The target is an AlpA family transcriptional regulator from Enterobacterales.

Target sequence: MDFNGGESIHSNSEIMVTSEIMARYKISRSTLYFWSTPARMPACFSRPFPKPAIGGSPKRWRKADVLKWEDEVNATPTDDQSPSQGAGPKP

Starting nanobody (VHH) sequence: AVQLQASGGGFVQPGGSLRLSCAASGFIRILQAMGWFRQAPGKEREFVSAISLKDDSTYYADSVKGRFTISRDNSKNTVYLQMNSLRAEDTATYYCAAVPQPDGDLRNEKYYNYWGQGTQVTVSS

Folding the sequences together gives this model.
């Protein structure tokens, strides 16, 4: 009985910083800011990128929260969204 | 987070046609545009065509306008390059690429952060 290899559950405390998120998705810091901002995020995103789990500087995210966001956004099938008017992403 | 797979290359006579496909998988919702670049042996990689996934705007290098058409699947997972009136100078390895970032110069390969393996197109008598 191998409960998800155990490592996945123990790595829920794994922390990511901004540079690791940028490297994971191959994006710029400006793009990560846009993803985090509901008025500027891509229209096909069901939710903005999550807020940091540990506030202040440096910003820190739980990897589990990032992966949950990724799964939720990637699973959303609809294109029918209205929040994109007036907001083309800008670098 | 995204994998791109190019296919549809082959050997064709001048004046012939081919259709290339680029399938995206993984976290494709982050993609803002997809495009095609090509590289002949001994030459720099050059822009061919791109399509914005936001509004379906299309872009072409001058050398291919009127002969090549970029389009995409309604699912937005696959982009196609229909190549008509092929010439010997179109012989190259064709690469698909994708942009996870907002607006930029889609003709500039530096804006493309995801790259597929190439597919060979050979135009010869």
């Amino acid at each position: 009985m191998d409960f998800n290899g155990g490592e996945s559950i123990h790595s829920n405390s794994e922390i990511m910083v901004t540079s690791e998120i940028m490297a994971r998705y191959k994006i710029s810091r400006s793009t990560l800011y846009f993803w985090s901002t509901p008025a500027r995020m891509p229209a096909c995103f069901s939710r903005p990128f999550p807020k940091p789990a540990i506030g202040g500087s440096p910003k820190r995210w739980r990897k589990a929260d990032v992966l949950k966001w990724e799964d939720e956004v990637n699973a959303t099938p609809t294109d029918d969204q209205s929040p994109s008017q007036g907001a083309g992403p800008k670098p | 987070a995204v994998q791109l797979q190019a296919s549809g290359g082959g050997f064709v006579q001048p004046g012939g046609s081919l259709r290339l496909s680029c399938a995206a998988s993984g976290f494709i919702r982050i993609l803002q545009a997809m495009g095609w670049f090509r590289q002949a042996p001994g030459k720099e990689r050059e822009f061919v065509s791109a399509i914005s996934l936001k509004d379906d705007s299309t872009y072409y290098a001058d050398s291919v306008k009127g002969r090549f058409t970029i389009s995409r699947d309604n699912s937005k997972n696959t982009v196609y390059l229909q190549m008509n009136s092929l010439r010997a100078e179109d012989t190259a390895t064709y690469y698909c690429a994708a942009v996870p970032q907002p607006d930029g110069d889609l003709r500039n390969e530096k804006y493309y952060n995801y790259w597929g393996q190439g597919t060979q197109v050979t135009v010869s008598s």

Every structure and effect described here is a computational prediction, not a measurement.

## Mutant 1: R29S, N113D

In the binder's CDR1, Arg29 lies against target Cys44 and Val73 and hydrogen-bonds to the Thr76 backbone, while Asn113 in CDR3 touches target Lys26. What do R29S and N113D do?

Computed binding goes down sharply, and no reliable binding pose emerges. Serine is probably too short to replace arginine's contacts, though either substitution could be responsible. The starting nanobody remains the working design.

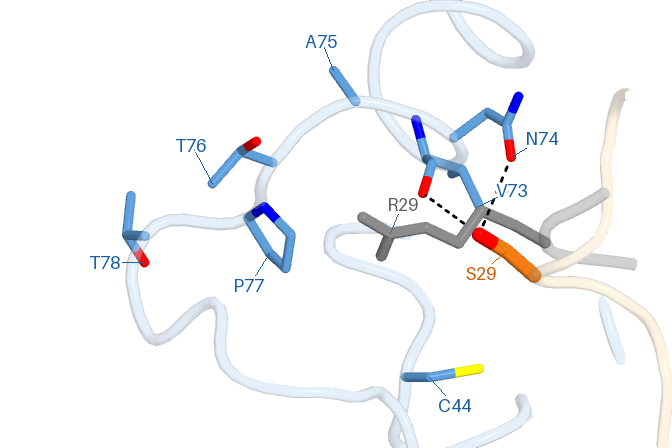
R29S near target Cys44, Val73 and Thr76, with the old side chain gray, the new one orange and target residues blue. The close-ups each come from a single predicted structure, whose polar contacts are dashed; the discussion ignores those that don't recur across predictions.

## Mutant 2: F27Y, I30M, P102W

Binder Phe27 sits among target Tyr25, Trp69, Glu70, Val73 and Asn74. Binder Ile30 meets target Tyr25, Trp35 and Phe45, and binder Pro102 meets target Thr31 and Phe34. How do F27Y, I30M and P102W fare?

They underperform badly in silico, leaving the complex uncertain. An added hydroxyl, a longer chain or a bulky indole may crowd these largely hydrophobic sites.

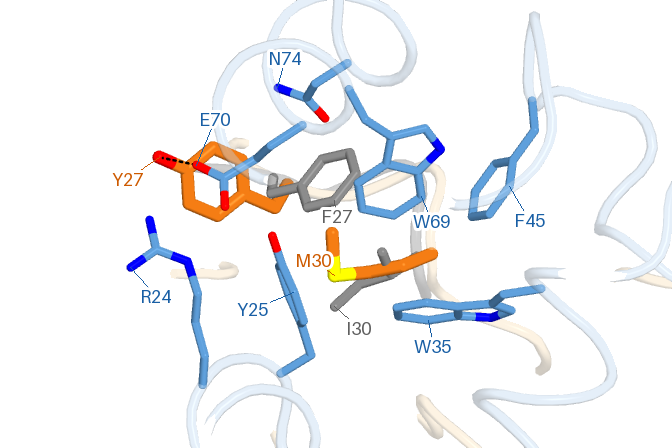
F27Y and I30M among target Tyr25, Trp35, Phe45 and Trp69.

## Mutant 3: F27K, Y114F

Binder Tyr114 rests on target Lys26 and hydrogen-bonds to the Tyr25 backbone. What if Y114F is paired with F27K, which replaces the ring beside target Trp69?

The modelled interaction gets much weaker, and the binder cannot be placed with confidence. Plausibly, lysine brings a charge into a greasy site, while phenylalanine lacks tyrosine's hydrogen-bonding hydroxyl.

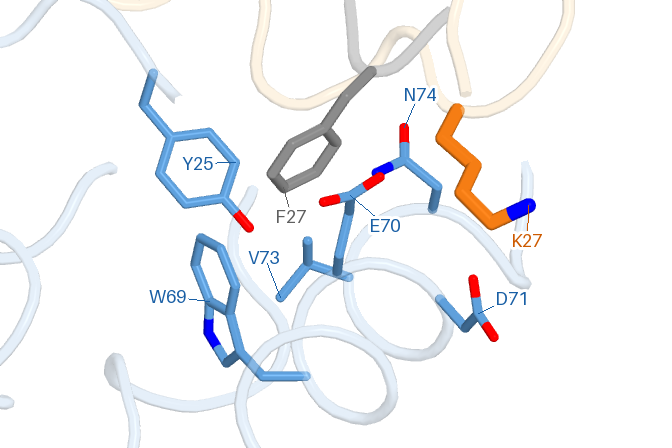
F27K beside target Tyr25, Trp69 and Val73.

## Mutant 4: I28E, Y114W

Binder Ile28 only grazes target Asn74, whereas binder Tyr114 engages target Tyr25 and Lys26. What follows from I28E and Y114W?

The pair is expected to hurt greatly. Trp114 lies against target Tyr25 and Lys26 but lacks the backbone hydrogen bond, Glu28 finds no lasting partner, and binder Arg29 loses its packing against target Val73. Aromatic bulk may be a poor replacement for that bond, although the CDR1 change could also matter.

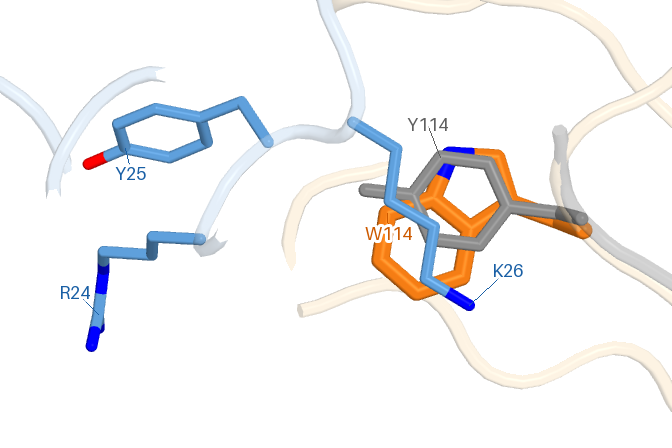
Y114W next to target Arg24, Tyr25 and Lys26.

## Mutant 5: G26L, Y114I

The backbone of binder Gly26 hydrogen-bonds to target Asn74. What happens when G26L joins Y114I, which replaces the tyrosine bonded to target Tyr25?

Computed binding drops steeply, with no dependable pose. Leucine may disfavor a loop shape that glycine allows, and isoleucine's side chain cannot hydrogen-bond.

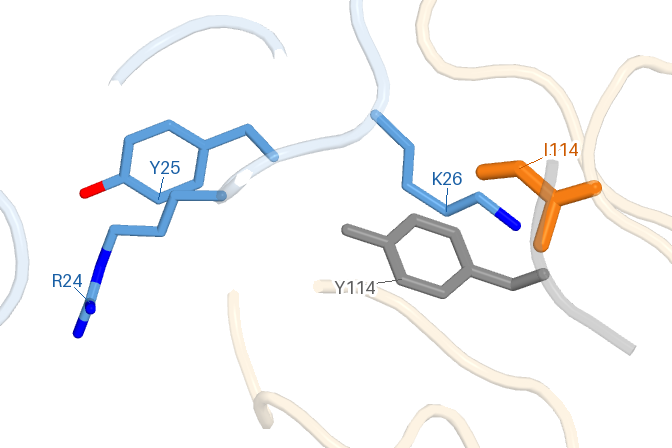
Y114I alongside target Tyr25 and Lys26.

## Mutant 6: Q101D, R107Y

In CDR3, Gln101 touches target Ile27 and Thr31 and hydrogen-bonds to the backbone and side chain of Ser28. Binder Arg107 has no steady target partner. How do Q101D and R107Y compare?

This mutant outperforms the working design in silico and replaces it. In a shifted pose, Asp101 touches target Ile27 and Ser28, keeps the Ser28 bonds and adds one to Thr31. Tyr107 makes no steady contact, so the likelier cause is a short carboxylate that suits this cluster of hydrogen-bond donors.

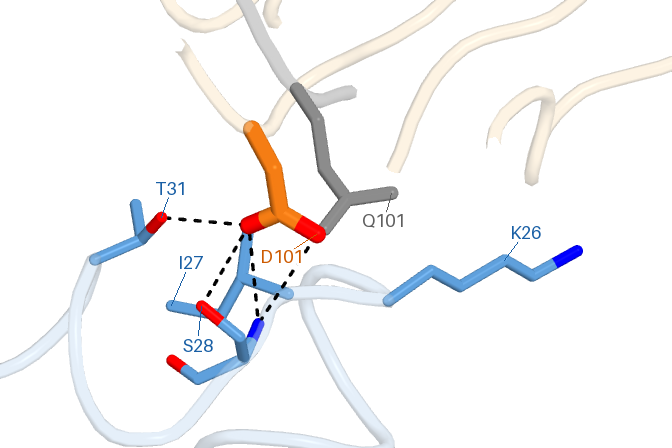
Q101D with target Ile27, Ser28 and Thr31.

## Mutant 7: R29K, K54G

Binder Arg29 now touches target Cys44 and bonds to the Val73 and Thr76 backbones, while Lys54 in CDR2 has no consistent contact. What do R29K and K54G bring?

The modelled interaction gets stronger, and both substitutions are carried forward. Lys29 preserves those contacts and also nestles against target Val73, while Gly54 stays unengaged. The slimmer lysine may fit better among the backbone carbonyls, though an indirect effect of K54G is possible.

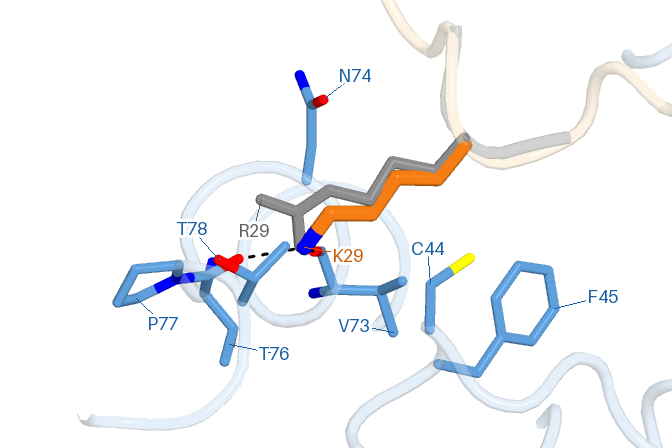
R29K near target Cys44, Val73 and Thr76.

## Mutant 8: I28L, D101Y

Binder Ile28 brushes target Asn74, and binder Asp101 bonds to target Ser28 and Thr31. Do I28L and D101Y help or hurt?

They are expected to hurt severely. Leu28 still only brushes its neighbor, but the pose moves, with Tyr101 meeting target Phe34 and Pro42 and bonding to the Arg40 backbone. These contacts apparently cannot make up for aspartate's lost network.

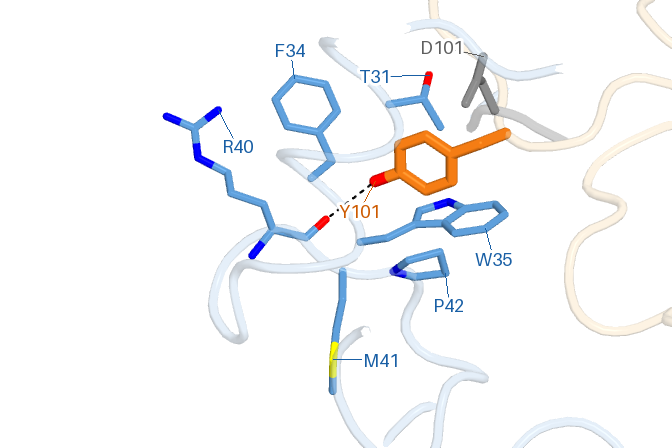
D101Y near target Phe34, Arg40 and Pro42, with the previous binder overlaid on the new pose.

## Mutant 9: F27M, D101G, Y114N

The binder's Phe27 lies against target Trp69, its Asp101 bonds to target Ser28, and its Tyr114 bonds to target Tyr25. What do F27M, D101G and Y114N do together?

Computed binding goes far down, and no trustworthy complex is predicted. Two rings and a carboxylate disappear at once, so their costs cannot be separated.

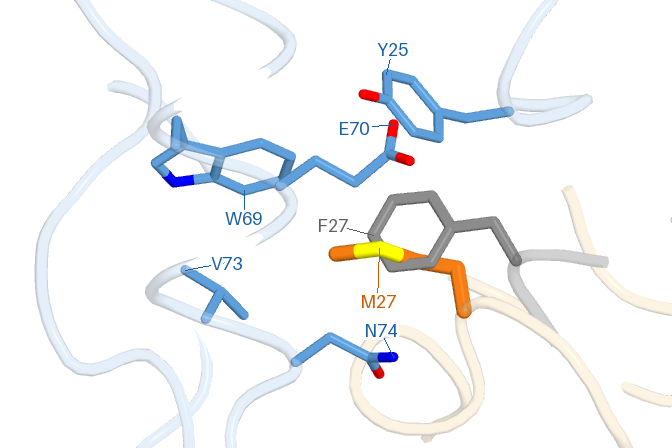
F27M among target Tyr25, Trp69 and Val73.

## Mutant 10: K29F, I30F

Binder Lys29 bonds to target Val73 and Thr76, and binder Ile30 touches target Tyr25, Trp35 and Phe45. What comes of adding rings through K29F and I30F?

The mutant underperforms by a wide margin in silico, without a convincing pose. Phenylalanine cannot reproduce lysine's hydrogen bonds, and it may be too large for isoleucine's place.

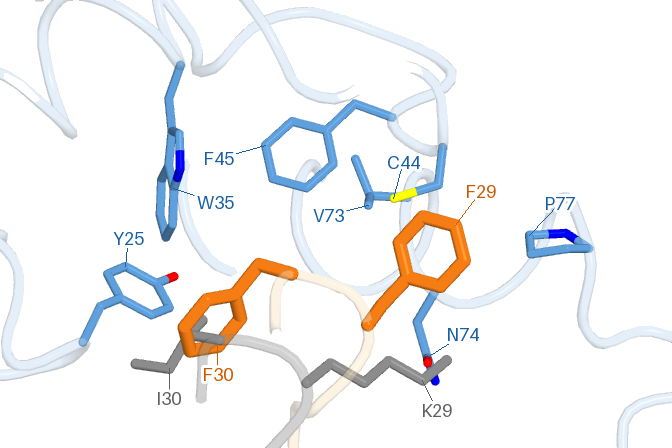
K29F and I30F near target Tyr25, Trp35, Phe45 and Val73.

## Mutant 11: I28V, G104A, N113K

On the binder, Ile28 skims target Asn74, Gly104 has no stable contact, and Asn113 touches target Lys26 and bonds to its backbone. Where do I28V, G104A and N113K lead?

Computed binding goes up, and all three enter the working design. Val28 and Ala104 remain peripheral, while Lys113 touches target Lys26 without the hydrogen bond. The contacts do not explain the gain.

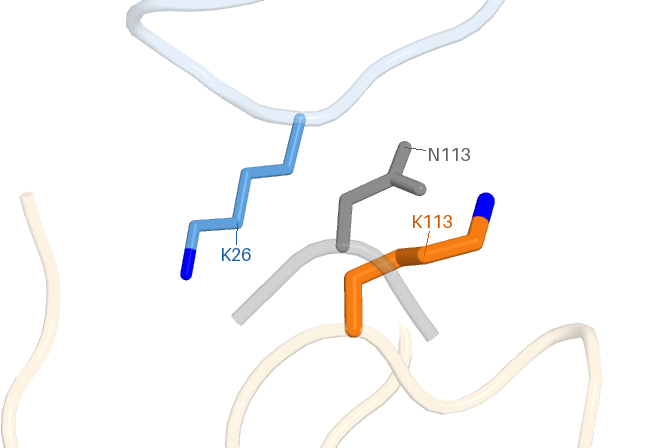
N113K beside target Lys26.

## Mutant 12: D101E, Y114E

Binder Asp101 bonds to target Ser28 and Thr31, and binder Tyr114 spans target Tyr25 and Lys26. What is the effect of D101E and Y114E?

The modelled interaction becomes far weaker. Glu101 keeps the hydrogen bonds, and Glu114 trades the Tyr25 bond for a salt bridge to target Lys26. As the pose shifts, binder Pro100 moves from target Ile27 to Lys26, and binder Ala1 and Pro102 lose target Tyr25 and Phe34, respectively. The new charge pair seems not to repay these losses.

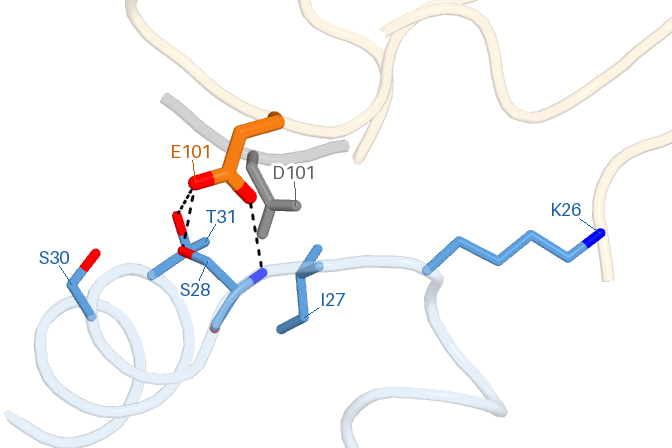
D101E with target Ile27, Ser28 and Thr31.

## Mutant 13: K29R, D101G

Binder Lys29 now touches target Cys44, Val73 and Thr78, alongside its backbone bonds, while binder Asp101 holds target Ser28 and Thr31. How do K29R and D101G perform?

They underperform heavily in silico. The pose changes, with Arg29 keeping the backbone bonds but Gly101 scarcely reaching target Thr31. Since arginine served in earlier working designs, losing aspartate is probably the larger cost.

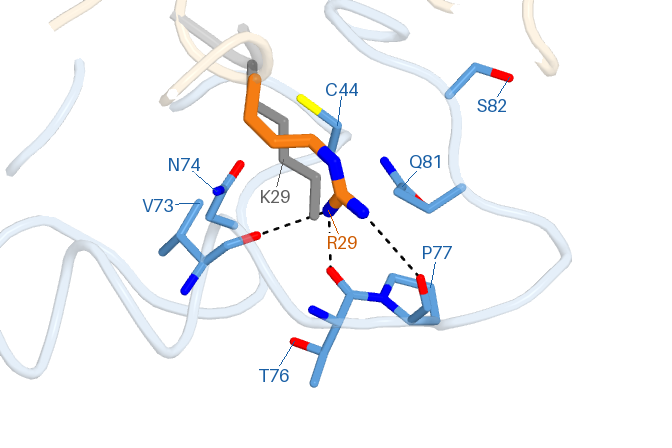
K29R near target Cys44, Val73 and Thr76.

## Mutant 14: K29R, D101V

What if K29R, beside target Cys44, comes instead with D101V, replacing the partner of target Ser28 and Thr31 with a nonpolar residue of similar size?

Computed binding again falls sharply. In an altered pose, Val101 only grazes target Ile27, Ser28 and Thr31, and Arg29 lacks the bond to target Thr76. This suggests that binder position 101 needs hydrogen bonding as well as a suitable size.

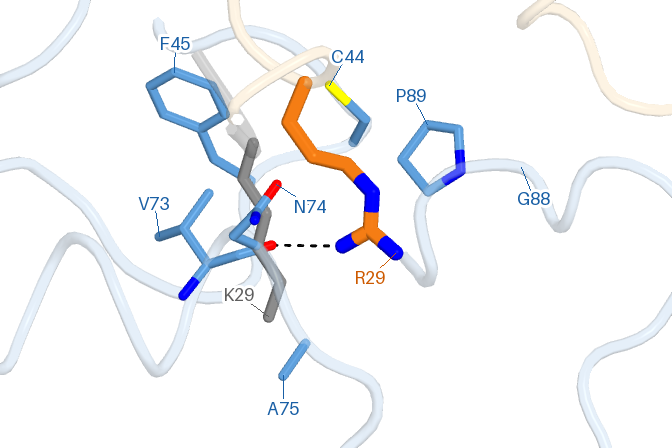
K29R beside target Cys44, Val73 and Asn74.

## Mutant 15: G26D, D56I, P100Y

Binder Gly26 and Asp56 lightly touch target Asn74 and Gly86, respectively, and binder Pro100 rests on target Ile27. What results from G26D, D56I and P100Y?

The set is expected to hurt a great deal, and the binder's placement becomes uncertain. Replacing glycine and proline may reshape CDR1 and CDR3, but no single cause can be identified.

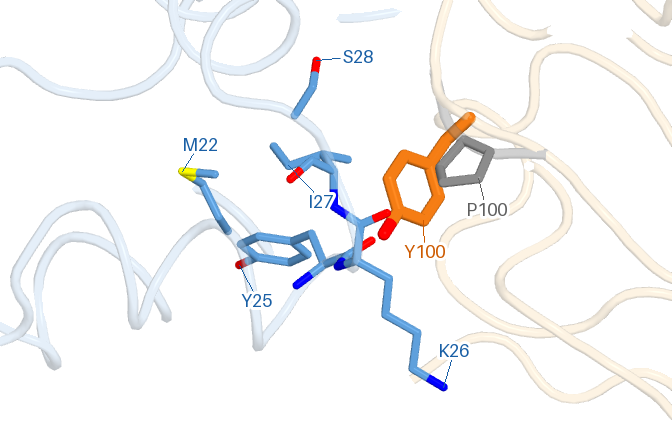
P100Y near target Tyr25, Lys26 and Ile27, overlaid on the working design's pose.

## Mutant 16: P100W, Y114N

Binder Pro100 and Tyr114 together cover the target stretch from Tyr25 to Ile27. How does it receive P100W and Y114N?

The modelled interaction weakens greatly, leaving no credible pose. Tryptophan may overfill proline's space, while asparagine may be too short to reach the target backbone.

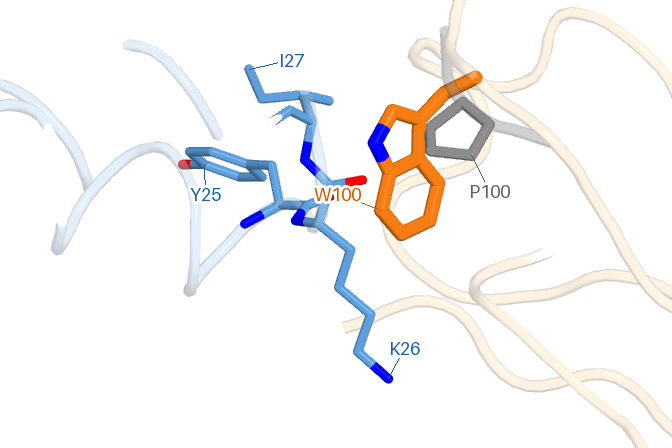
P100W beside target Tyr25, Lys26 and Ile27, overlaid on the working design's pose.

## Mutant 17: G26L, K29A, Y114Q

The binder's Gly26 borders target Asn74, its Lys29 bonds to target Val73 and Thr76, and its Tyr114 bonds to target Tyr25. What do G26L, K29A and Y114Q change?

Computed binding goes down steeply, and the arrangement is unresolved. Alanine cannot make lysine's bonds, which is one likely cost, though the other substitutions may contribute.

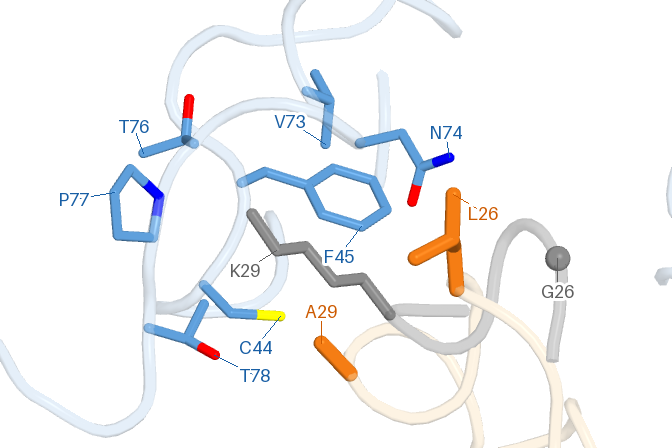
K29A and G26L near target Val73, Asn74 and Thr76, overlaid on the working design's pose.

## Mutant 18: I30L, P102V

Binder Ile30 contacts target Tyr25, Trp35 and Phe45, and binder Pro102 contacts target Thr31 and Phe34. How do I30L and P102V fare?

Computed binding is essentially unchanged, and the working design stays. Leu30 keeps target Tyr25 and Trp35 but loses Phe45. Val102 retains proline's partners and bonds through its own backbone to target Thr31. Both sites may accept modest aliphatic replacements, or a loss and a gain may cancel.

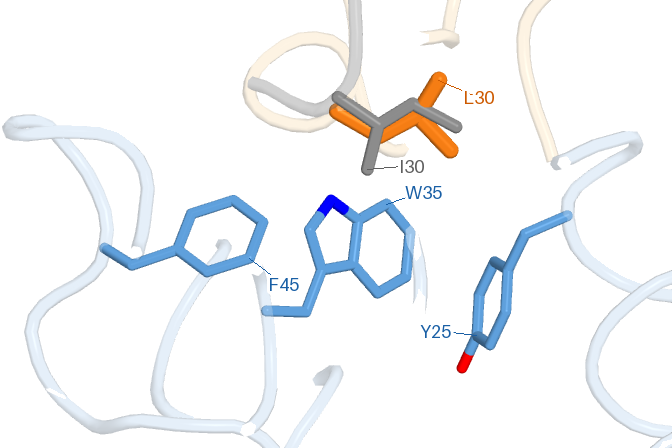
I30L among target Tyr25, Trp35 and Phe45.

## Mutant 19: F27D, P102A

Binder Phe27 sits by target Tyr25, Trp69 and Glu70, and binder Pro102 by target Thr31 and Phe34. What happens with F27D and P102A?

The mutant falls far behind in silico, with no reliable pose. Aspartate probably suits neither the aromatic surroundings nor the negative charge of target Glu70, and alanine offers less packing surface.

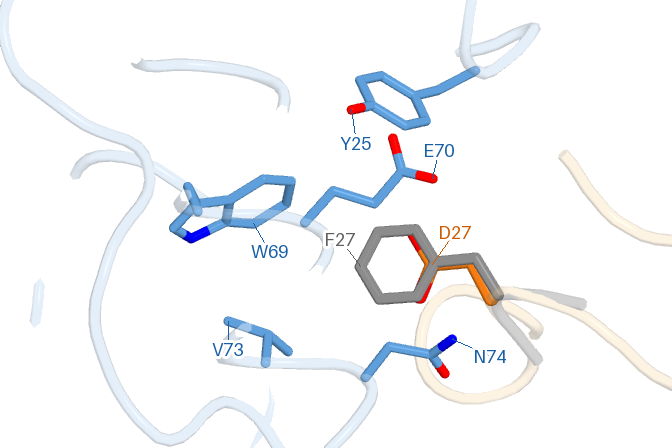
F27D near target Tyr25, Trp69 and Glu70, overlaid on the working design's pose.

## What the predictions favor

The best design is mutant 11, whose computed binding is far above that of the start. It carries I28V, R29K, K54G, Q101D, G104A, R107Y and N113K.

Final sequence: AVQLQASGGGFVQPGGSLRLSCAASGFVKILQAMGWFRQAPGKEREFVSAISLGDDSTYYADSVKGRFTISRDNSKNTVYLQMNSLRAEDTATYYCAAVPDPDADLYNEKYYKYWGQGTQVTVSS

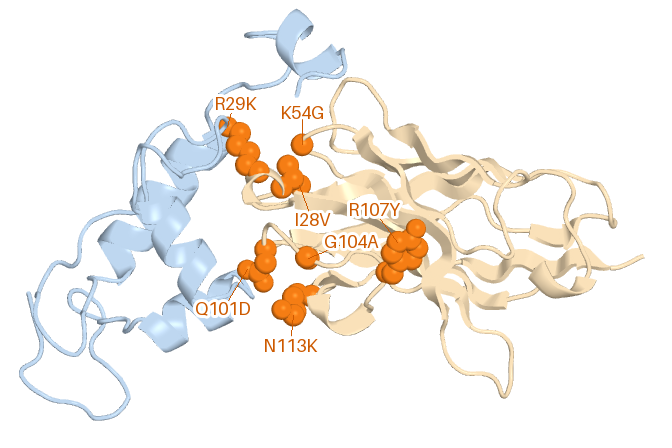
The final complex, with the target pale blue, the binder pale orange and side chains that differ from the start as orange spheres.

Because substitutions always came in groups, preferences at single positions are inferences. In CDR1, the predictions favor phenylalanine at 27 against target Tyr25, Trp69 and Val73, and a medium aliphatic residue at 30 against target Tyr25 and Trp35. Binder position 29 suits a long hydrogen-bond donor, preferably lysine, that reaches the backbone of target Val73 and Thr76.

In CDR3, they favor aspartate at 101, bonding to target Ser28 and Thr31, flanked by compact residues: proline at 100 on target Ile27, and proline or valine at 102 on target Phe34. Binder Tyr114 supplies a bond to the target's Tyr25 backbone and, with Lys113, packs against target Lys26.

The predictions argue against charge at binder position 27, large rings at 29, 30 or 100 to 102, and giving up Gly26, Asp101 or Tyr114. A new contact, even a salt bridge, is not expected to help if it displaces this combination of hydrophobic packing and hydrogen bonds.